# Designing a minibinder for a winged helix protein

The target is a winged helix DNA-binding domain protein from Pseudomonadota.

Target sequence: MPLEIRPSQALRLWRQVHLDLVRDGESDLSARQTAILLTIYLELPPHTVRGLAAQLGVTKPVITRALDTMGKLGLVTRRRDETDRRNVVIQRTVAGALAVERLADRVVERAREIGAG

Starting binder, 69 residues: QIEELERQARRLERKIRERDREFEEQMAHPSVTEKRKAGLEREAAIQRELLESVLAIVREELRRLRAAQ

Computed backbone of the complex, before any changes:
């Protein structure tokens, strides 16, 4: 059974989560960057620049620029594939995993508050 | 550092146990329907998978740091 929430509850949840992110100041990722991060952490590896570009329907430079930003924040790392140096493999980090865990907790907390009201 | 990662691993292990306990309490609630039970099972499975993957990443880094000593 899918999650049952009304559209107004969904918008309130979305708003409250984003307010938390702004107030906490931990990261200021774009919607695209957030989607890439969550794909890396929620879907089965391996993750590659080529694979992410295809999956998200964007170009490789778009993925590379997003990974540059997230890499500076410690949320991912990259390595070149030893068998194909044009293939860039994305690796998860402890910091990225903990950031994704914190985001999940925030969403669940705000969803519970909305359901209670 | 090794001490911090050990703390995070213990925290995550406790969190998984707490979520399992919460799931069992929700499933045992007298007013829960079979439809609601199916939703709870799906939600719990997804949350457990996330927490276990985070824990696995922490444990892998611990193995790497300990092997380097």
């Amino acid at each position: 059974m899918p999650l049952e929430i009304r559209p107004s509850q969904a918008l309130r949840l979305w708003r409250q989560v984003h307010l938390d992110l702004v107030r906490d100041g931990e990261s200021d990722l774009s919607a695209r960057q957030t989607a890439i991060l969550l794909t890396i952490y929620l879907e089965l590896p391996p993750h590659t620049v080529r694979g992410l570009a295809a999956q998200l329907g964007v170009t490789k430079p778009v993925i590379t620029r997003a990974l540059d930003t997230m890499g500076k924040l410690g949320l991912v790392t990259r390595r070149r594939d030893e068998t194909d140096r044009r293939n860039v493999v994305i690796q998860r980090t402890v910091a990225g995993a903990l950031a994704v865990e914190r985001l999940a907790d925030r969403v669940v907390e705000r969803a519970r508050e909305i359901g209670a009201g | 550092q090794i001490e911090e990662l050990e703390r995070q691993a213990r925290r995550l292990e406790r969190k998984i146990r707490e979520r399992d306990r919460e799931f069992e309490e929700q499933m045992a609630h007298p007013s829960v329907t079979e439809k609601r039970k199916a939703g709870l099972e799906r939600e719990a499975a997804i949350q457990r998978e996330l927490l276990e993957s985070v824990l696995a990443i922490v444990r892998e880094e611990l193995r790497r740091l300990r092997a380097a000593q």

The target's site is mostly helical. Tyr41, Leu42, Val94, Ala97, Leu98 and Val100 offer a hydrophobic surface, accompanied by acidic Glu101 and Asp105 and the loop residues Met1, Arg92 and Thr93. The binder faces it with two helices. Every structure and binding effect described here is computed, not measured.

## Candidate 1

Q: What follows from mutating binder arginine 11 to lysine, valine 54 to asparagine and glutamate 61 to leucine?

A: The modelled interface deteriorates sharply, so the starting binder remains the working design. In it, Arg11 on helix 1 forms a salt bridge with target Glu101, while Val54 and Glu61 on helix 2 rest against target Ala97 and Val94. The candidate cannot be placed reliably; polar asparagine may suit the hydrophobic surface poorly.

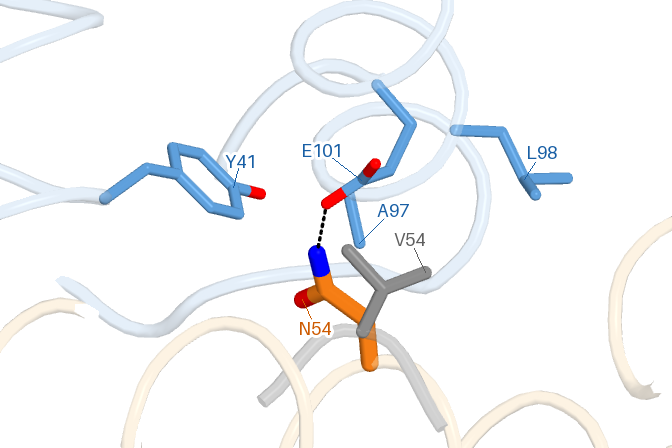
Binder valine 54 to asparagine near target Ala97 and Leu98, with the old side chain gray, the new orange and target residues blue. Only one of the repeated predictions is pictured each time, with dashes for its possible hydrogen bonds; the text goes by what most predictions agree on, which may be fewer bonds.

## Candidate 2

Q: How does the binder fare with leucine 51 to isoleucine, valine 54 to methionine and isoleucine 57 to leucine?

A: These mutations are expected to hurt badly. The original helix 2 residues meet the target at Glu101, at Ala97 and, for Ile57, across Tyr41, Arg92, Val94 and Ala97. No dependable arrangement emerges although all the replacements are hydrophobic, suggesting that shape matters too.

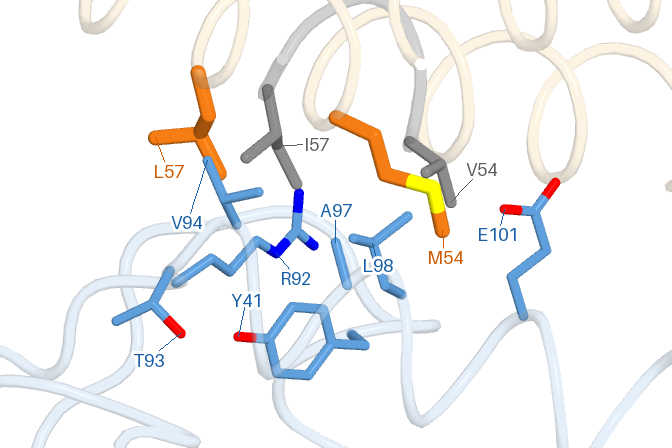
Binder isoleucine 57 to leucine and valine 54 to methionine, near target Tyr41, Val94 and Ala97.

## Candidate 3

Q: What if isoleucine 57 to leucine comes with arginine 11 to asparagine and leucine 12 to histidine?

A: The modelled interface deteriorates greatly, leaving the binder's position uncertain. Binder Leu12 only grazes target Glu101, so losing Arg11's charge or reshaping position 57 seems a likelier cause.

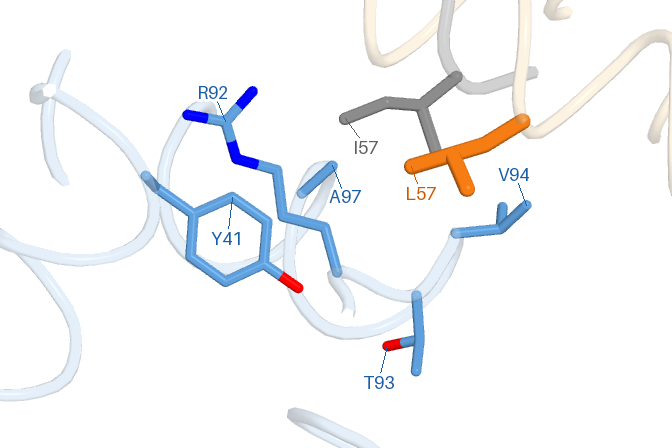
Binder isoleucine 57 to leucine, beside target Tyr41, Arg92 and Val94.

## Candidate 4

Q: What do arginine 11 to glycine and isoleucine 57 to methionine do?

A: They are expected to hurt severely, and no trustworthy complex results. Glycine cannot bridge to target Glu101 and tends to loosen helices, while flexible methionine may fit less snugly than branched isoleucine.

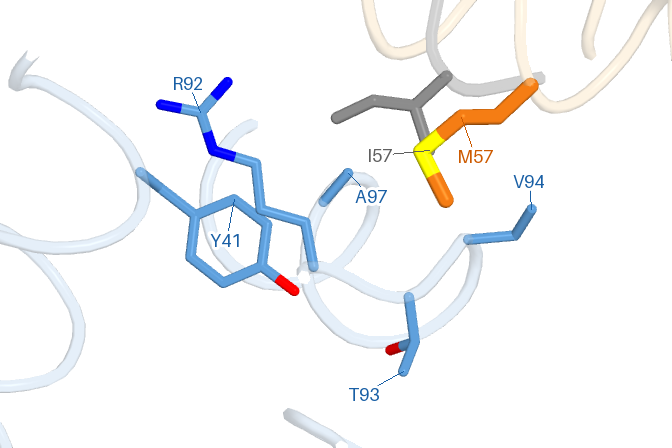
Binder isoleucine 57 to methionine, beside target Arg92, Val94 and Ala97.

## Candidate 5

Q: What is the effect of arginine 11 to histidine with arginine 42 to alanine?

A: The modelled interface deteriorates. Binder position 11 loses its salt bridge to target Glu101, and position 42, on helix 2, loses contact with target Met1. Binder Arg19 gains a bridge to target Asp105, apparently too little to compensate.

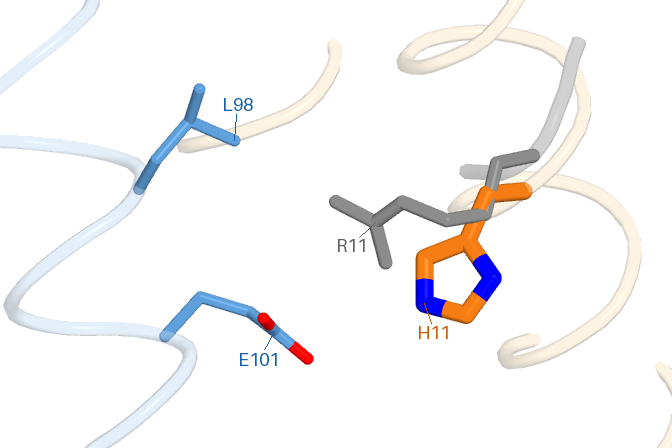
Binder arginine 11 to histidine, near target Leu98 and Glu101.

## Candidate 6

Q: Do glutamine 8 to aspartate and lysine 35 to phenylalanine help or hurt?

A: They are expected to hurt. On helix 1, Asp8 keeps glutamine's contact with target Leu98; on helix 2, Phe35 keeps target Met1 and adds Pro2. However, binder Leu5 and Leu51 lose their packing against target Val94 and Glu101, which may outweigh that gain.

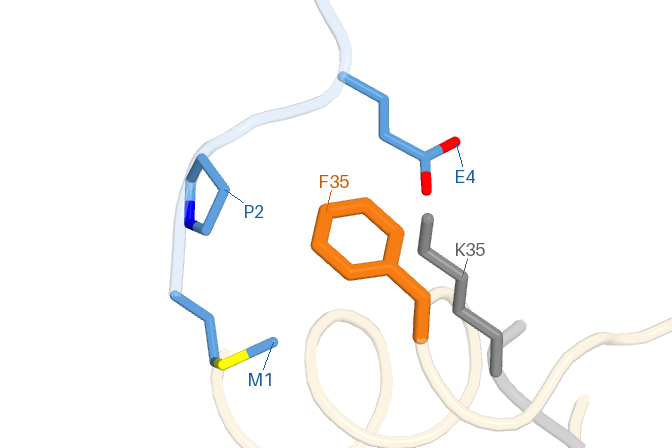
Binder lysine 35 to phenylalanine, near target Met1, Pro2 and Glu4.

## Candidate 7

Q: What comes of lysine 15 to arginine, glutamate 22 to aspartate and lysine 35 to glutamine?

A: The modelled interface deteriorates steeply. In the working design, Lys15 on helix 1 bridges to target Glu101 and Asp105, Glu22 bridges to target Arg112, and Lys35 meets target Met1. The candidate's contacts are uncertain. Positions 15 and 22 keep their charges, so altered reach may contribute.

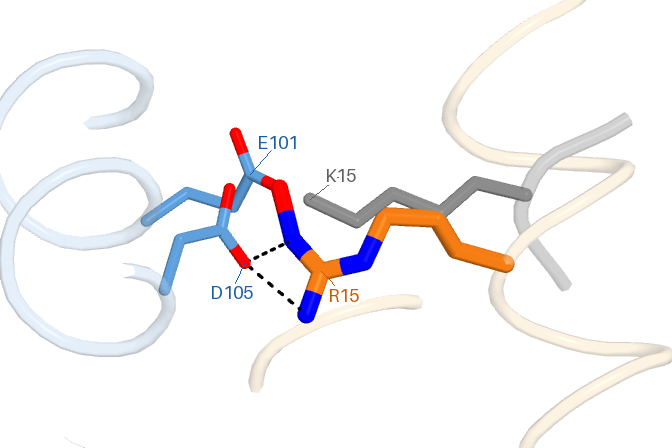
Binder lysine 15 to arginine, near target Glu101 and Asp105.

## Candidate 8

Q: How about lysine 15 to isoleucine, lysine 35 to arginine and isoleucine 57 to phenylalanine?

A: This set is expected to hurt greatly, and gives no reliable placement. Isoleucine offers the target's acidic pair no charge, and a phenyl ring may crowd the surface around target Val94.

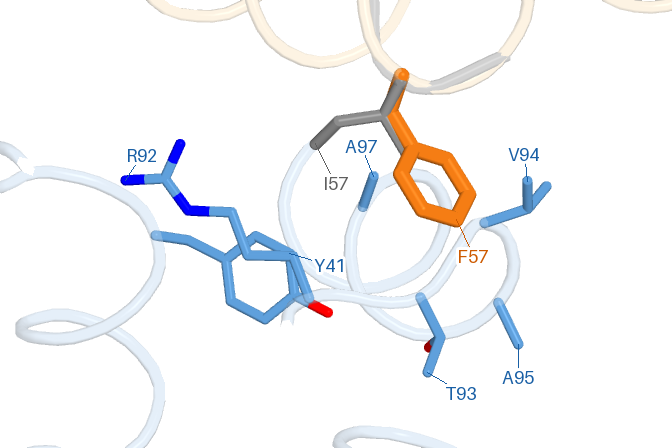
Binder isoleucine 57 to phenylalanine, laid onto the earlier design's pose, near target Tyr41, Val94 and Ala97.

## Candidate 9

Q: What happens with lysine 15 to tyrosine, valine 54 to alanine and isoleucine 57 to alanine?

A: The modelled interface deteriorates, and the binder sits differently. Tyr15 trades salt bridges for packing against target Leu98, Glu101 and Asp105, plus a hydrogen bond to Asp105. Binder position 54 shifts from target Ala97 to Val94, while Ala57 holds no lasting contact, probably being too short.

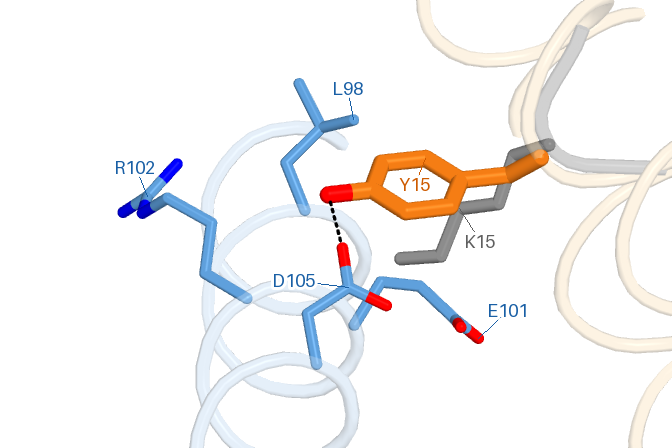
Binder lysine 15 to tyrosine near target Leu98, Glu101 and Asp105, with the old binder laid onto the new pose.

## Candidate 10

Q: How do glutamine 8 to leucine and arginine 42 to leucine fare?

A: They are expected to hurt badly. The original residues lie against target Leu98 and Met1, both plausible partners for leucine, yet the candidate finds no convincing position. The contacts do not explain this.

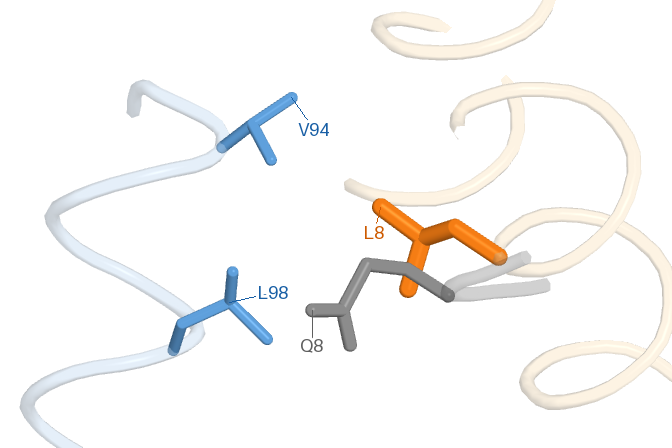
Binder glutamine 8 to leucine, near target Val94 and Leu98.

## Candidate 11

Q: What follows from glutamine 8 to histidine, leucine 50 to phenylalanine and isoleucine 57 to valine?

A: The modelled interface improves, and this becomes the working design. On helix 2, Leu50 only brushes target Leu42, Val100 and Ala104, whereas Phe50 settles against these and Glu101. Val57 exchanges target Tyr41 for Thr93 while keeping Arg92, Val94 and Ala97. His8 retains target Leu98, though binder Leu51 loosens from target Glu101.

The aromatic ring plausibly fills hydrophobic space that leucine leaves open, and valine preserves isoleucine's branching near the backbone. No single mutation can be credited, since they arrive together.

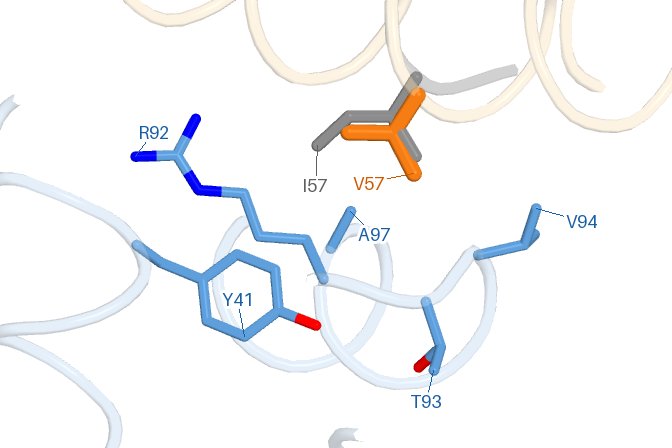
Binder isoleucine 57 to valine, beside target Tyr41, Arg92, Thr93, Val94 and Ala97.

## Candidate 12

Q: What do alanine 9 to valine, glutamate 22 to methionine and arginine 63 to alanine do?

A: The modelled interface is essentially unchanged, and the working design stays. None of these helical positions steadily touches the target before or after; Glu22 already lacks its starting salt bridge.

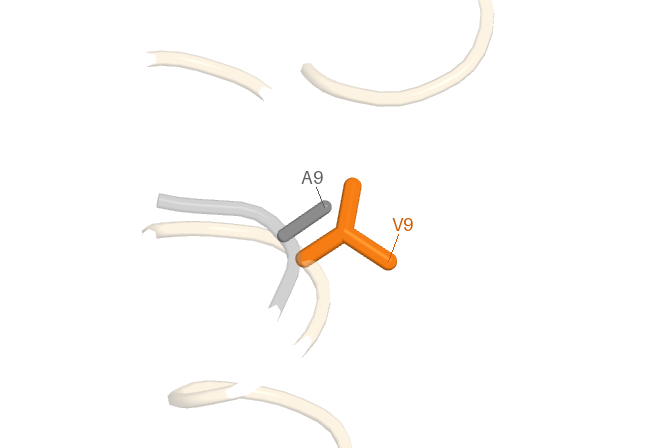
Binder alanine 9 to valine, with no target residue close enough to draw.

## Candidate 13

Q: What is the effect of isoleucine 46 to arginine with glutamine 47 to threonine?

A: The pair is expected to help, and both join the working design. Neither helix 2 position holds a lasting target contact before or after, and binder Phe50 loses its packing against target Ala104. The contacts leave the gain unexplained.

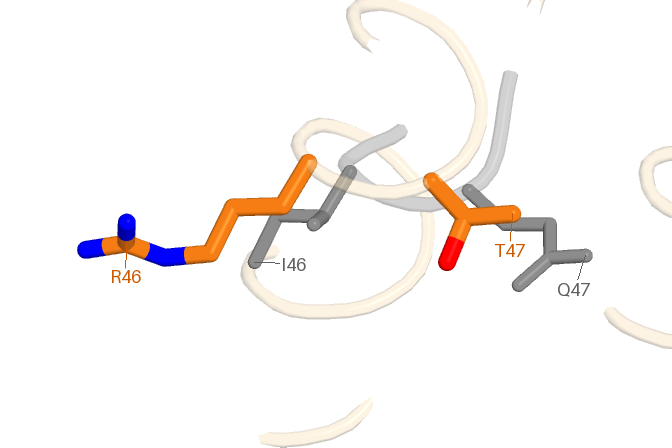
Binder isoleucine 46 to arginine and glutamine 47 to threonine, with no target residue near enough to show.

## Candidate 14

Q: How about leucine 12 to asparagine, lysine 15 to histidine and valine 58 to leucine?

A: The modelled interface deteriorates sharply. Asn12 gains a hydrogen bond to target Glu101, and Leu58 skims target Leu98 as well as Val94. But His15 merely grazes Glu101, without lysine's salt bridges. A shorter, mostly neutral side chain probably serves this acidic patch poorly.

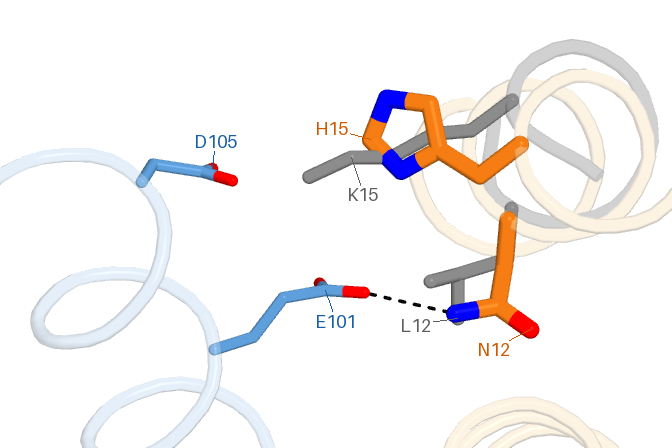
Binder lysine 15 to histidine and leucine 12 to asparagine, near target Glu101 and Asp105.

## Candidate 15

Q: What comes of glutamate 18 to alanine and serine 31 to glycine?

A: The modelled interface holds about level, and neither mutation is kept. Position 18 on helix 1 and position 31 in the loop make no consistent target contact in either design.

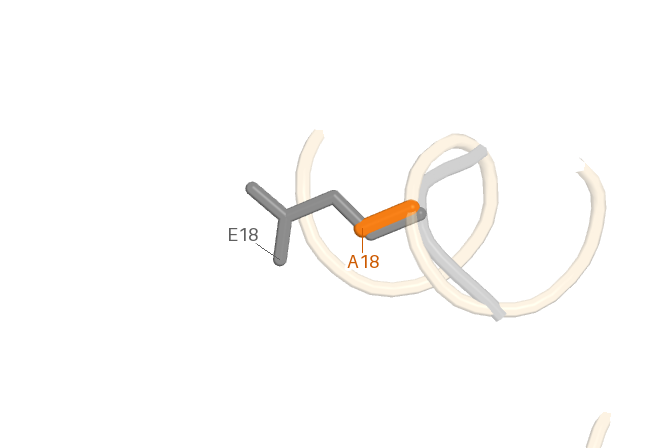
Binder glutamate 18 to alanine, with no target residue within drawing range.

## Candidate 16

Q: What happens with phenylalanine 50 to tryptophan, leucine 51 to histidine and glutamate 61 to leucine?

A: Together they are expected to hurt severely. In the working design, Phe50 covers target Leu42, Val100 and Glu101, Leu51 brushes Glu101, and Glu61 meets target Val94. The candidate's placement is unreliable. Tryptophan may be too bulky, but Leu61 also appears in candidate 1 and could share the blame.

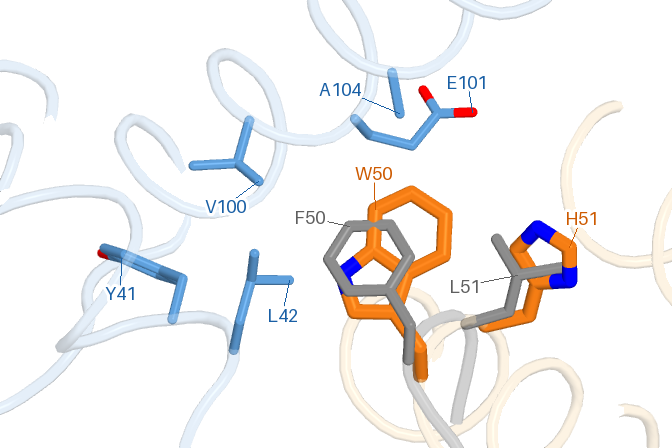
Binder phenylalanine 50 to tryptophan and leucine 51 to histidine, near target Leu42, Val100 and Glu101.

## Candidate 17

Q: How do leucine 5 to isoleucine and valine 58 to methionine fare?

A: Little change is expected, so the working design stands. Met58 turns a glancing contact into packing against target Val94 and Leu98, and binder Phe50 regains target Ala104. Meanwhile Ile5 only skims Val94, where leucine sits firmly, so gains and losses may cancel.

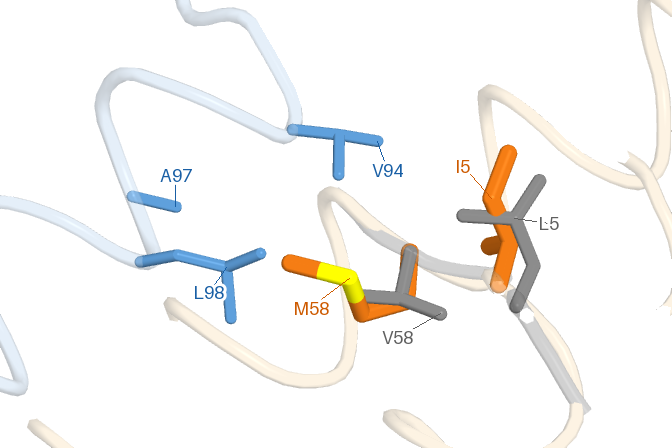
Binder valine 58 to methionine and leucine 5 to isoleucine, near target Val94, Ala97 and Leu98.

## Candidate 18

Q: Do lysine 15 to leucine and leucine 51 to phenylalanine help or hurt?

A: They are expected to hurt greatly, with no credible arrangement emerging. Leucine cannot form salt bridges with target Glu101 and Asp105, and Phe51 may crowd Glu101, which Leu51 touches lightly.

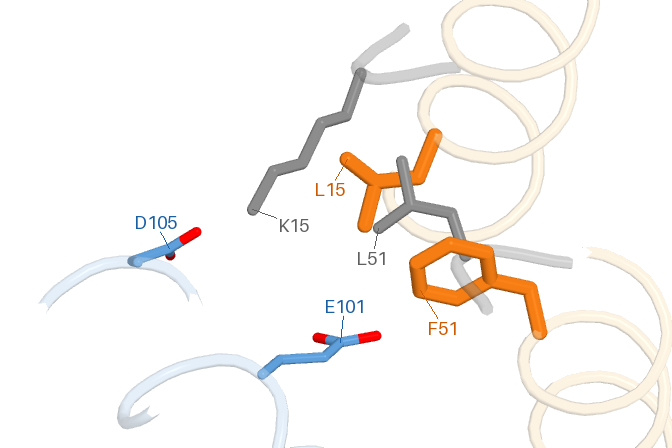
Binder lysine 15 to leucine and leucine 51 to phenylalanine, near target Glu101 and Asp105.

## Candidate 19

Q: What do histidine 8 to glutamate and lysine 15 to tyrosine do?

A: The modelled interface deteriorates steeply. Glu8 still lies against target Leu98, but Tyr15 replaces lysine's salt bridges with a hydrogen bond to target Asp105. Both mutations make helix 1 more negative, probably a disadvantage opposite an acidic patch.

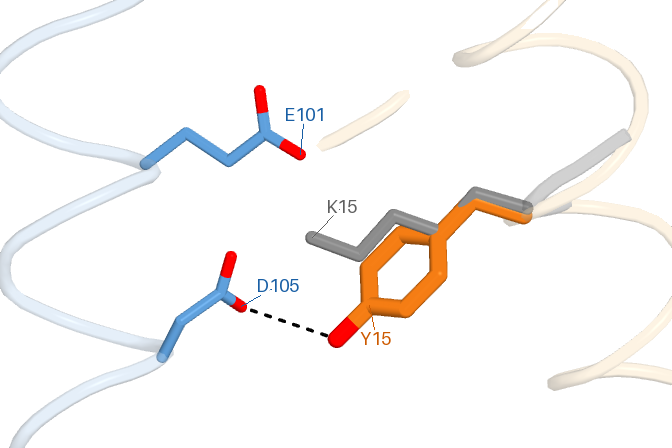
Binder lysine 15 to tyrosine, near target Glu101 and Asp105.

## What this target wants from a binder

The best design is candidate 13, whose interface is confidently modelled and predicted to be far better than the start's. It carries glutamine 8 to histidine, isoleucine 46 to arginine, glutamine 47 to threonine, leucine 50 to phenylalanine and isoleucine 57 to valine.

Final sequence: QIEELERHARRLERKIRERDREFEEQMAHPSVTEKRKAGLEREAARTREFLESVLAVVREELRRLRAAQ

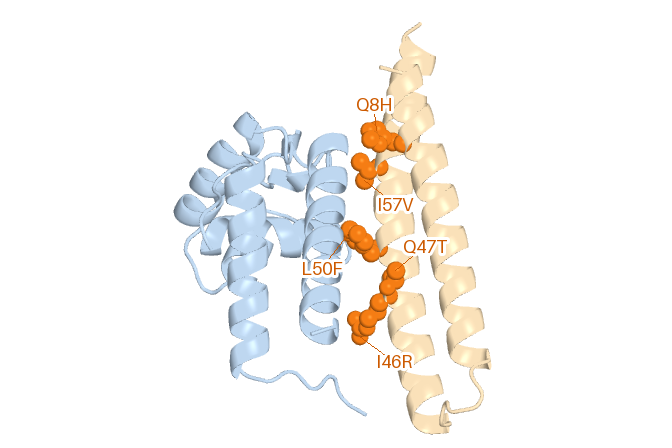
The final complex, with the target pale blue, the binder pale orange and side chains that differ from the start as orange spheres.

No mutation is tested alone, so preferences at individual positions are inferences. On binder helix 1, the predictions favor positive charge: Arg11 facing target Glu101, and Lys15 facing Glu101 and Asp105. Binder Leu5 and His8 cover target Val94 and Leu98.

On helix 2, they favor aromatic Phe50 against target Leu42, Val100 and Glu101, with small branched side chains further along: Val54 on target Ala97, and Val57 among target Arg92, Thr93, Val94 and Ala97. Binder Glu61 also rests on Val94, while Arg46 and Thr47 are favored as a pair without steady contact.

The predictions argue against replacing binder Arg11 or Lys15, even with another positive residue, and against acids or leucine at position 8. They also disfavor combinations that put tryptophan at 50, replace Val54, or abandon branching near the backbone at 57.